# Substitutions in a nanobody directed at ClpS

The target was the ATP-dependent Clp protease adaptor ClpS from a Bacteroidota bacterium.

Target sequence: MNEESGKKELSRQEKGNDDRGWSLILHNDDHHTFDFVIGSLMEVLDHSAEQAEQCAFIAHTKGKCLVKKGHRDALLHQQGELARKGLVVSMKS

Starting nanobody, numbered sequentially along the chain: QVQLQESGGGLVQAGGSLRLSCAASGSNIIFYAMGWYRQAPGKQREFVAISLIASIFYAGSVKGRFTISRDNAKNTVYLQMNSLEPEDTAVYYCNVEKGSDQYWGQGTQVTVSA

Computed backbone of the complex, before any changes:
Amino acid sequence: MNEESGKKELSRQEKGNDDRGWSLILHNDDHHTFDFVIGSLMEVLDHSAEQAEQCAFIAHTKGKCLVKKGHRDALLHQQGELARKGLVVSMKS
Amino acid sequence: QVQLQESGGGLVQAGGSLRLSCAASGSNIIFYAMGWYRQAPGKQREFVAISLIASIFYAGSVKGRFTISRDNAKNTVYLQMNSLEPEDTAVYYCNVEKGSDQYWGQGTQVTVSA
Repeated sequence: MNEESGKKELSRQEKGNDDRGWSLILHNDDHHTFDFVIGSLMEVLDHSAEQAEQCAFIAHTKGKCLVKKGHRDALLHQQGELARKGLVVSMKS
Repeated sequence: QVQLQESGGGLVQAGGSLRLSCAASGSNIIFYAMGWYRQAPGKQREFVAISLIASIFYAGSVKGRFTISRDNAKNTVYLQMNSLEPEDTAVYYCNVEKGSDQYWGQGTQVTVSA
């Protein structure tokens, strides 16, 4: 794989601009109430009540739910905020 | 602190109907997620229905047969159970949630005979 100084710099800029392919995944846990999960999604991800409720229910019934797509660095920050609240959250490209 | 009291359970033949009630005191239910769970002998407690602020969800096994509703003036949540099957036999529990807090009733027995 070729790595040049200029290519690395352009790659970082373009990956930053094209890093919108990342997904944030909420995983079910048996420790939190629906209301706590819903409130956390609304606070951290700016979900509407309906969106957060649907995501929490899908995570409960299917084991996991894609809760947001977006830029890698923003999702990493949001993953950290949700993890600090005790939620199990992963990222996927 | 919320106190919950279920009522309306009993013995019913398959195909029948029951309406469970859960009266709340100590707080106004309009601010809460409210739900019903059940536990059959020898089984884990399982989700039945939940009334959230914007949405209502049901377990697949009861969807189309059970309906959750609220009467905010009476501070009460209901579970209308139609087309009951022997497999619906369980203790039914009312549950309310606010943030990380949740409160449970003592449960009401529903027994569905063949």

All structures and binding effects described here were predicted by computation, and none was measured experimentally.

## CDR2 and CDR3 side chains

The first variant carried F57Q in CDR2, where the binder's phenylalanine had rested against target E53, Q54 and F57. It ranked lower than the starting design, which remained the incumbent. The glutamine reached only target F57, and a backbone hydrogen bond between binder G99 and target F36 disappeared. A flexible polar side chain probably covered this helical surface less well than the ring.

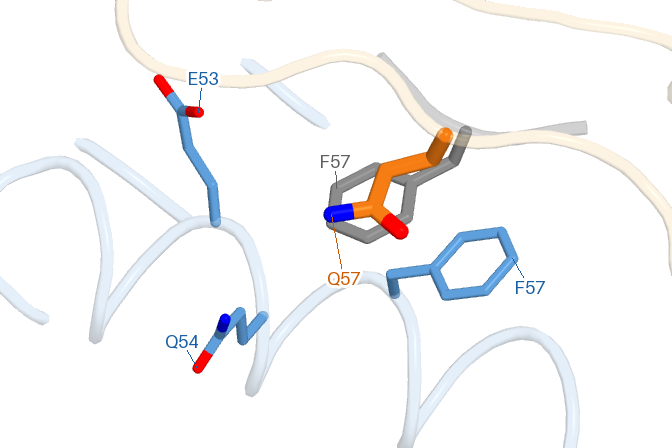
F57Q near target E53, Q54 and F57, with the old side chain in gray, the new one in orange and target residues in blue. These views use one predicted model apiece and draw its polar contacts as dashes; some don't hold up in repeat predictions, and the text doesn't count them.

L52R, F57Y and E97H were tried together. Binder L52 had touched target I38 and E53, while E97 in CDR3 had contacted target T33 and F34 and hydrogen-bonded to the backbone of F34 and D35. The combination was predicted to be very harmful. No reliable binding arrangement emerged, and no single substitution could be blamed.

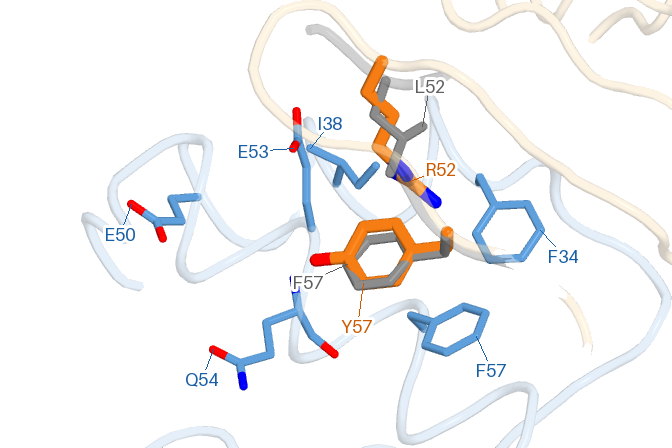
L52R and F57Y laid onto the incumbent's pose, near target F34, I38, E53 and F57.

G99N and S100D altered a glycine whose backbone bonded to target T33, D35 and F36, and a serine that only grazed T33 and F36. This variant ranked far lower and could not be placed with confidence. The loop may have needed glycine's conformational freedom, or the added carboxylate may have been repelled by target D35.

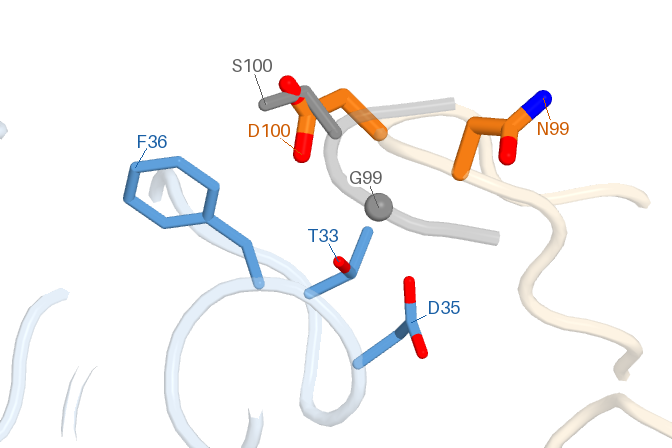
G99N and S100D with target T33, D35 and F36.

Q102H replaced a CDR3 glutamine lying against target T33 and was predicted to be harmful. Histidine kept that contact, but binder A54 lost touch with target A49, and binder G99 lost its bond to target F36. The cost may therefore have come from small shifts elsewhere.

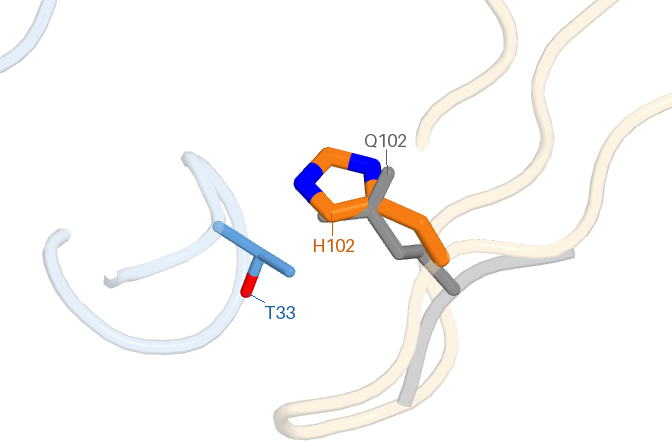
Q102H beside target T33.

Another variant combined S55I, K98H and S100H. Binder S55 had hydrogen-bonded to target E53 through both backbone and side chain, whereas K98 and S100 made only glancing contacts. The set ranked lower. Isoleucine met target E50, H100 met target F36, and binder Y32 engaged target D35, I38 and E53. However, the side-chain bond from position 55 vanished, as did the contacts of binder L52, A54 and G99 with target I38, A49 and F36, respectively. Removing the hydroxyl beside E53 plausibly contributed.

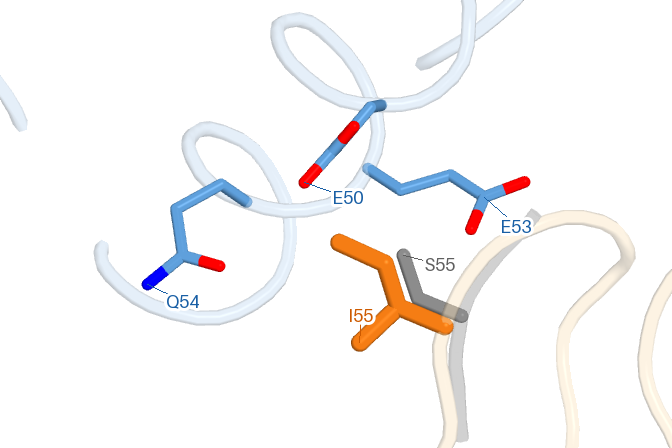
S55I among target E50, E53 and Q54.

F57Y was then tested alone, adding a hydroxyl to the binder ring that covered target E53, Q54 and F57. It ranked far lower, with no dependable model of the complex. Together with the glutamine result, this suggested that the site suited a nonpolar ring and accommodated polar groups poorly. It could also have sufficed to explain the earlier triple containing F57Y.

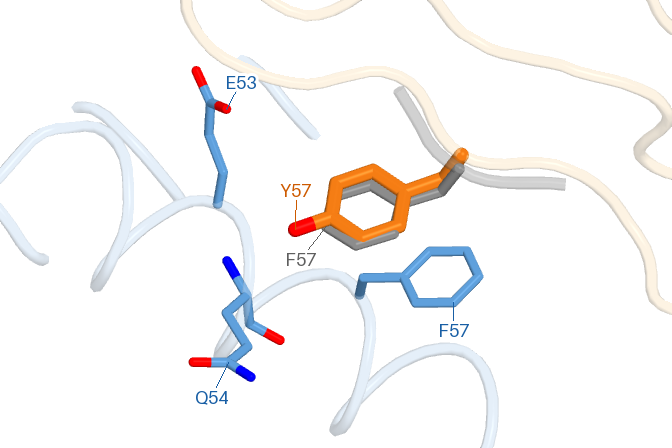
F57Y beside target E53, Q54 and F57.

A54L, Y58L and E97Y spanned both loops. Binder A54 had sat against target A49 and E50 with a backbone bond to E53, Y58 had skimmed target F57, and E97 had bonded to the target backbone. Their joint replacement was predicted to be very harmful, and the placement became uncertain. Crowding at position 54 and loss of the carboxylate at 97 were both possible causes.

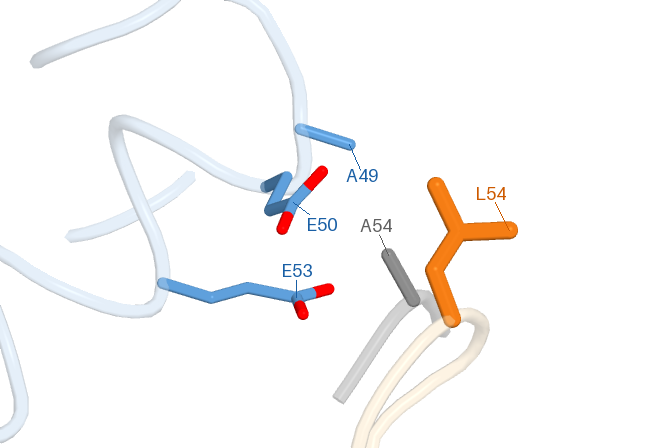
A54L superimposed on the incumbent's pose, with target A49, E50 and E53.

Q102L put a hydrophobic residue in place of the glutamine touching target T33. It ranked lower than the starting design. As with histidine, the T33 contact survived while binder G99 lost its bond to target F36, hinting that glutamine supported the loop's position better than either replacement.

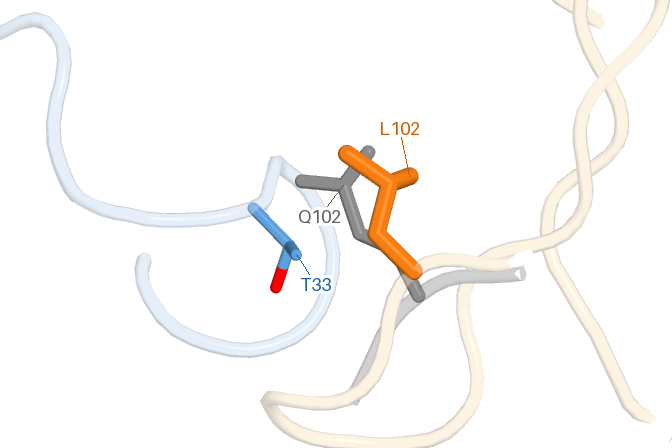
Q102L next to target T33.

## The surface around target F34, I38 and E53

L52F and S55N changed the leucine touching target I38 and E53 and the serine bonded to E53. The pair was predicted to be helpful and was carried forward in a new incumbent. Phenylalanine additionally reached target F34, while asparagine kept the bonds to E53 and added one to the backbone of target E50. Fuller hydrophobic coverage, the extra hydrogen bond or both may have accounted for the gain. Binder F57 lost contact with target E53, and the bond from binder G99 to target F36 also went, so neither appeared essential.

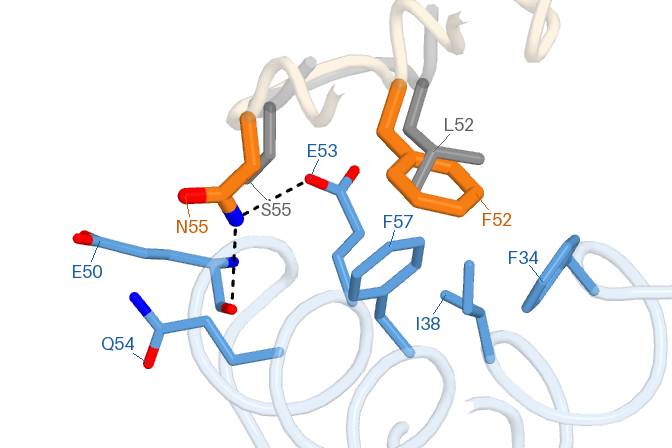
L52F and S55N with target F34, I38, E50 and E53.

On this background, A54T, G99N and S100T replaced the alanine beside target A49 and E50, the glycine bonded to target T33 and D35, and the peripheral serine. The variant ranked far below the incumbent. T54 gained a side-chain bond to target E53 but lost A49, N99 kept the backbone bonds, T100 met target F36, and binder I50 reached target F57. These contacts did not explain so large a decline, although strain from enlarging small residues was conceivable.

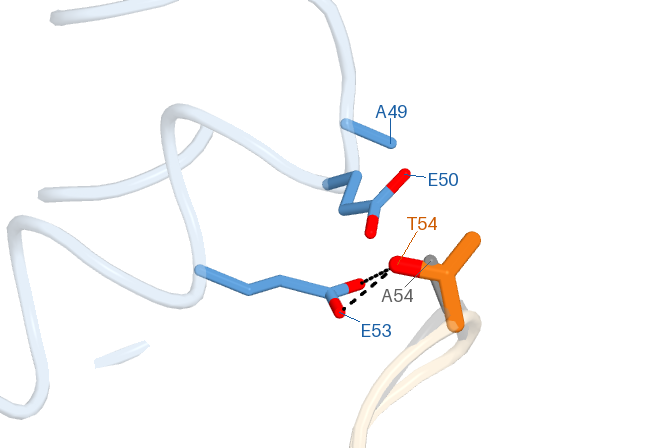
A54T near target A49, E50 and E53.

I50L came with S100Y and D101S. Binder I50 had leaned on target F34, and the other two residues had only brushed the region around target T33. These substitutions were predicted to be very harmful together. Leucine retained F34 and added target F57, and tyrosine lay against target F36, so the contacts offered no clear reason.

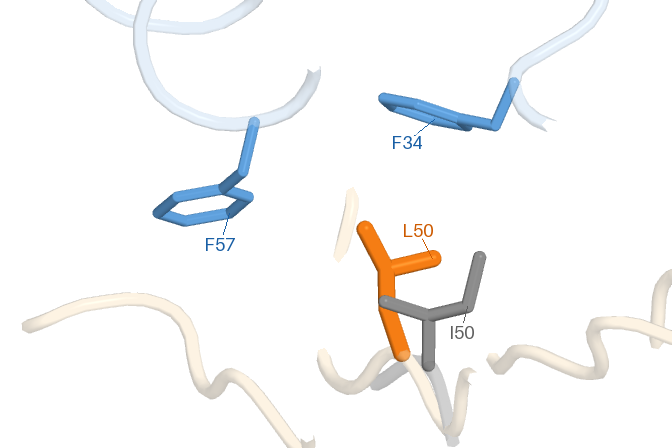
I50L with target F34 and F57.

I50F, E97K and S100Y changed the same isoleucine and serine, along with the glutamate bonded to the backbone of target F34 and D35. The result ranked far lower and lacked a credible bound arrangement. Lysine cannot accept hydrogen bonds from backbone amides as glutamate does, which made E97K a likely, though not isolated, contributor.

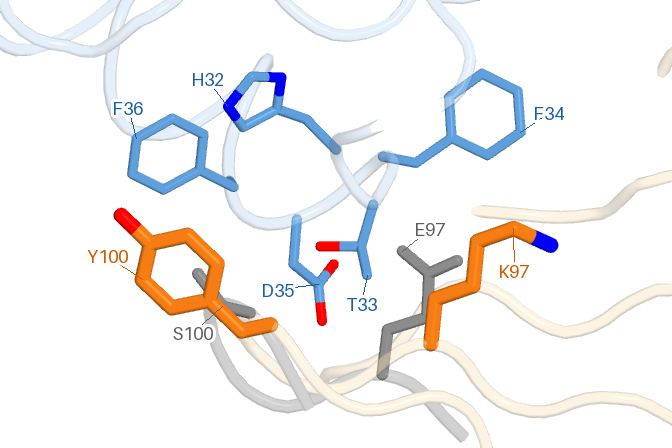
E97K and S100Y alongside target H32 through F36.

F52R, N55Q and E97Y replaced the ring on target F34, I38 and E53, the asparagine bonded to target E50 and E53, and the backbone-binding glutamate. A strongly harmful effect was predicted, and the complex could not be modelled reliably. Every variant that replaced E97 shared this fate, though each had other substitutions. Here arginine may also have suited the hydrophobic patch poorly.

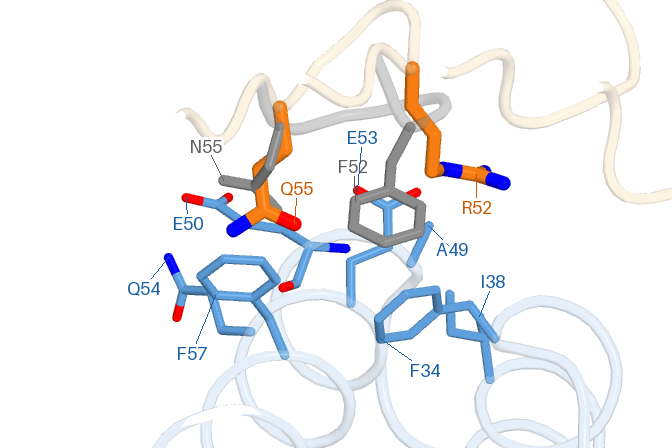
F52R and N55Q overlaid on the incumbent's pose, near target F34, I38, E50 and E53.

F52M and I53V exchanged that same ring and its neighbor, whose backbone bonded to target E53. This pair ranked lower. Both positions kept their partners, and binder F57 regained target E53, leaving the decline unexplained by contacts alone. Flexible methionine may have fitted less snugly than phenylalanine, but valine's share was unknown.

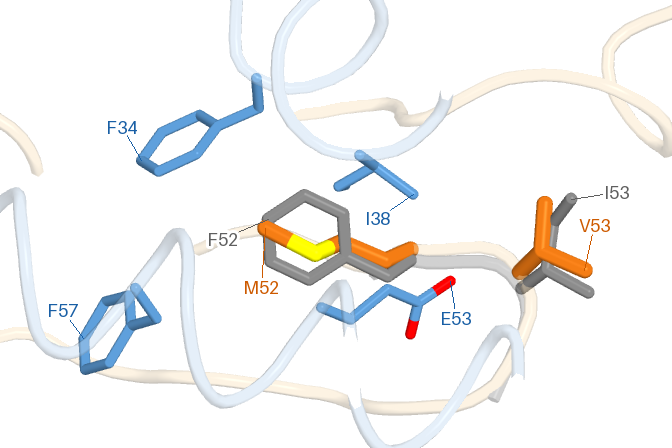
F52M and I53V with target F34, I38, E53 and F57.

## The interface rim and neighboring loops

K98N replaced a CDR3 lysine that scarcely reached target D35. It ranked higher and joined L52F and S55N in the incumbent. Asparagine was equally marginal to D35, but binder Y32 in CDR1 now lay against that residue. The benefit was thus probably indirect, and a positive charge near D35 appeared unnecessary here.

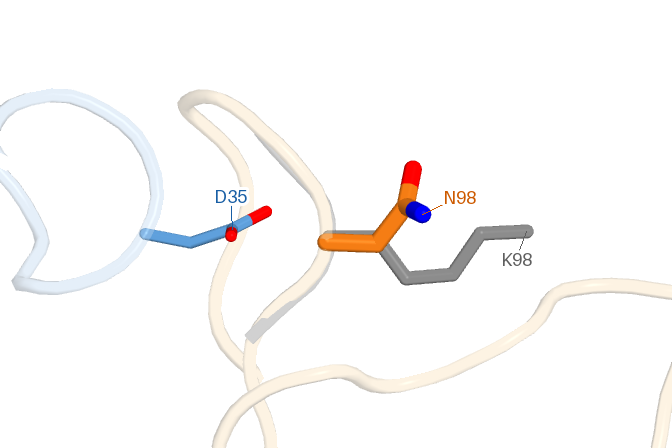
K98N near target D35.

I29L and I56T altered binder residues without persistent target contacts, and the accompanying S100P replaced the serine grazing target T33 and F36. The trio was predicted to be helpful and was retained. Contacts were unchanged and gave no explanation. Proline may have steadied CDR3, although its effect was not separated from the others.

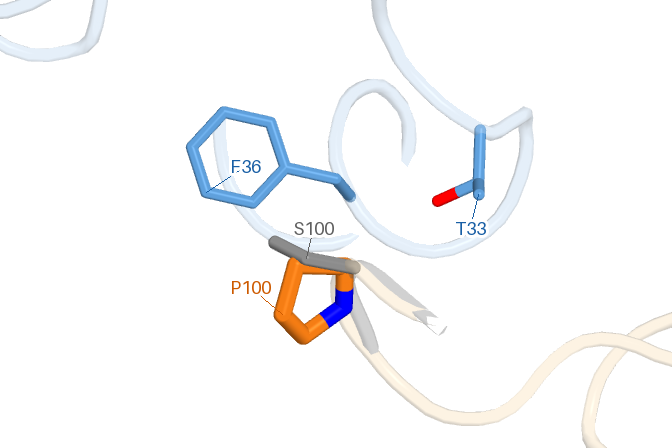
S100P beside target T33 and F36.

Y32A, I53V and N55S were then combined. In the incumbent, binder Y32 touched target D35, I38 and E53 and hydrogen-bonded to E53, I53 bonded to E53 through its backbone, and N55 bonded to both E50 and E53 of the target. The variant ranked lower. Alanine made no lasting contact, valine kept the backbone bond, and serine held E53 but lost E50. Losing the tyrosine's contacts, the E50 bond or both probably mattered.

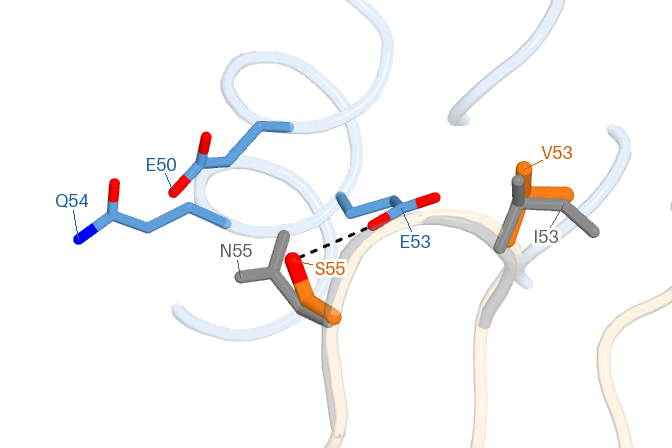
N55S and I53V near target E50, E53 and Q54.

## The complete interface

The best design carried I29L, L52F, S55N, I56T, K98N and S100P. It ranked far higher than the starting nanobody, and its interface was predicted with confidence.

Final sequence: QVQLQESGGGLVQAGGSLRLSCAASGSNLIFYAMGWYRQAPGKQREFVAISFIANTFYAGSVKGRFTISRDNAKNTVYLQMNSLEPEDTAVYYCNVENGPDQYWGQGTQVTVSA

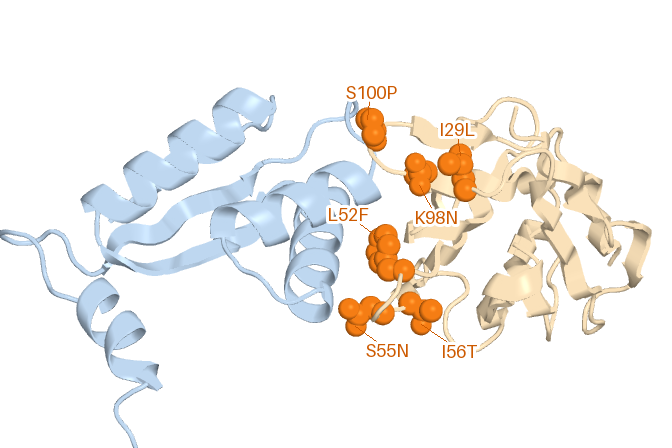
The final complex, with the target in pale blue, the binder in pale orange and side chains that differ from the start as orange spheres.

The predictions favored a binder that covered target F34, I38 and F57 with nonpolar side chains, supplied by binder F47, I50, F52 and F57. They also favored surrounding target E53 with hydrogen-bond donors: the backbone of binder residues 53 to 55, with a small alanine at 54, and the side chains of N55 and Y32. In CDR3, the preferred design held target T33 to D35 with glutamate at 97, glycine at 99 and glutamine at 102. At the rim it had asparagine at 98 and, as part of a group, proline at 100.

Single substitutions argued against glutamine or tyrosine at binder position 57 and against histidine or leucine at 102. Combined substitutions suggested, less directly, avoiding replacement of E97 or I50, enlargement of A54 or G99, arginine at 52 and a nonpolar residue at 55. Additional contacts alone were an unreliable guide to better predicted binding.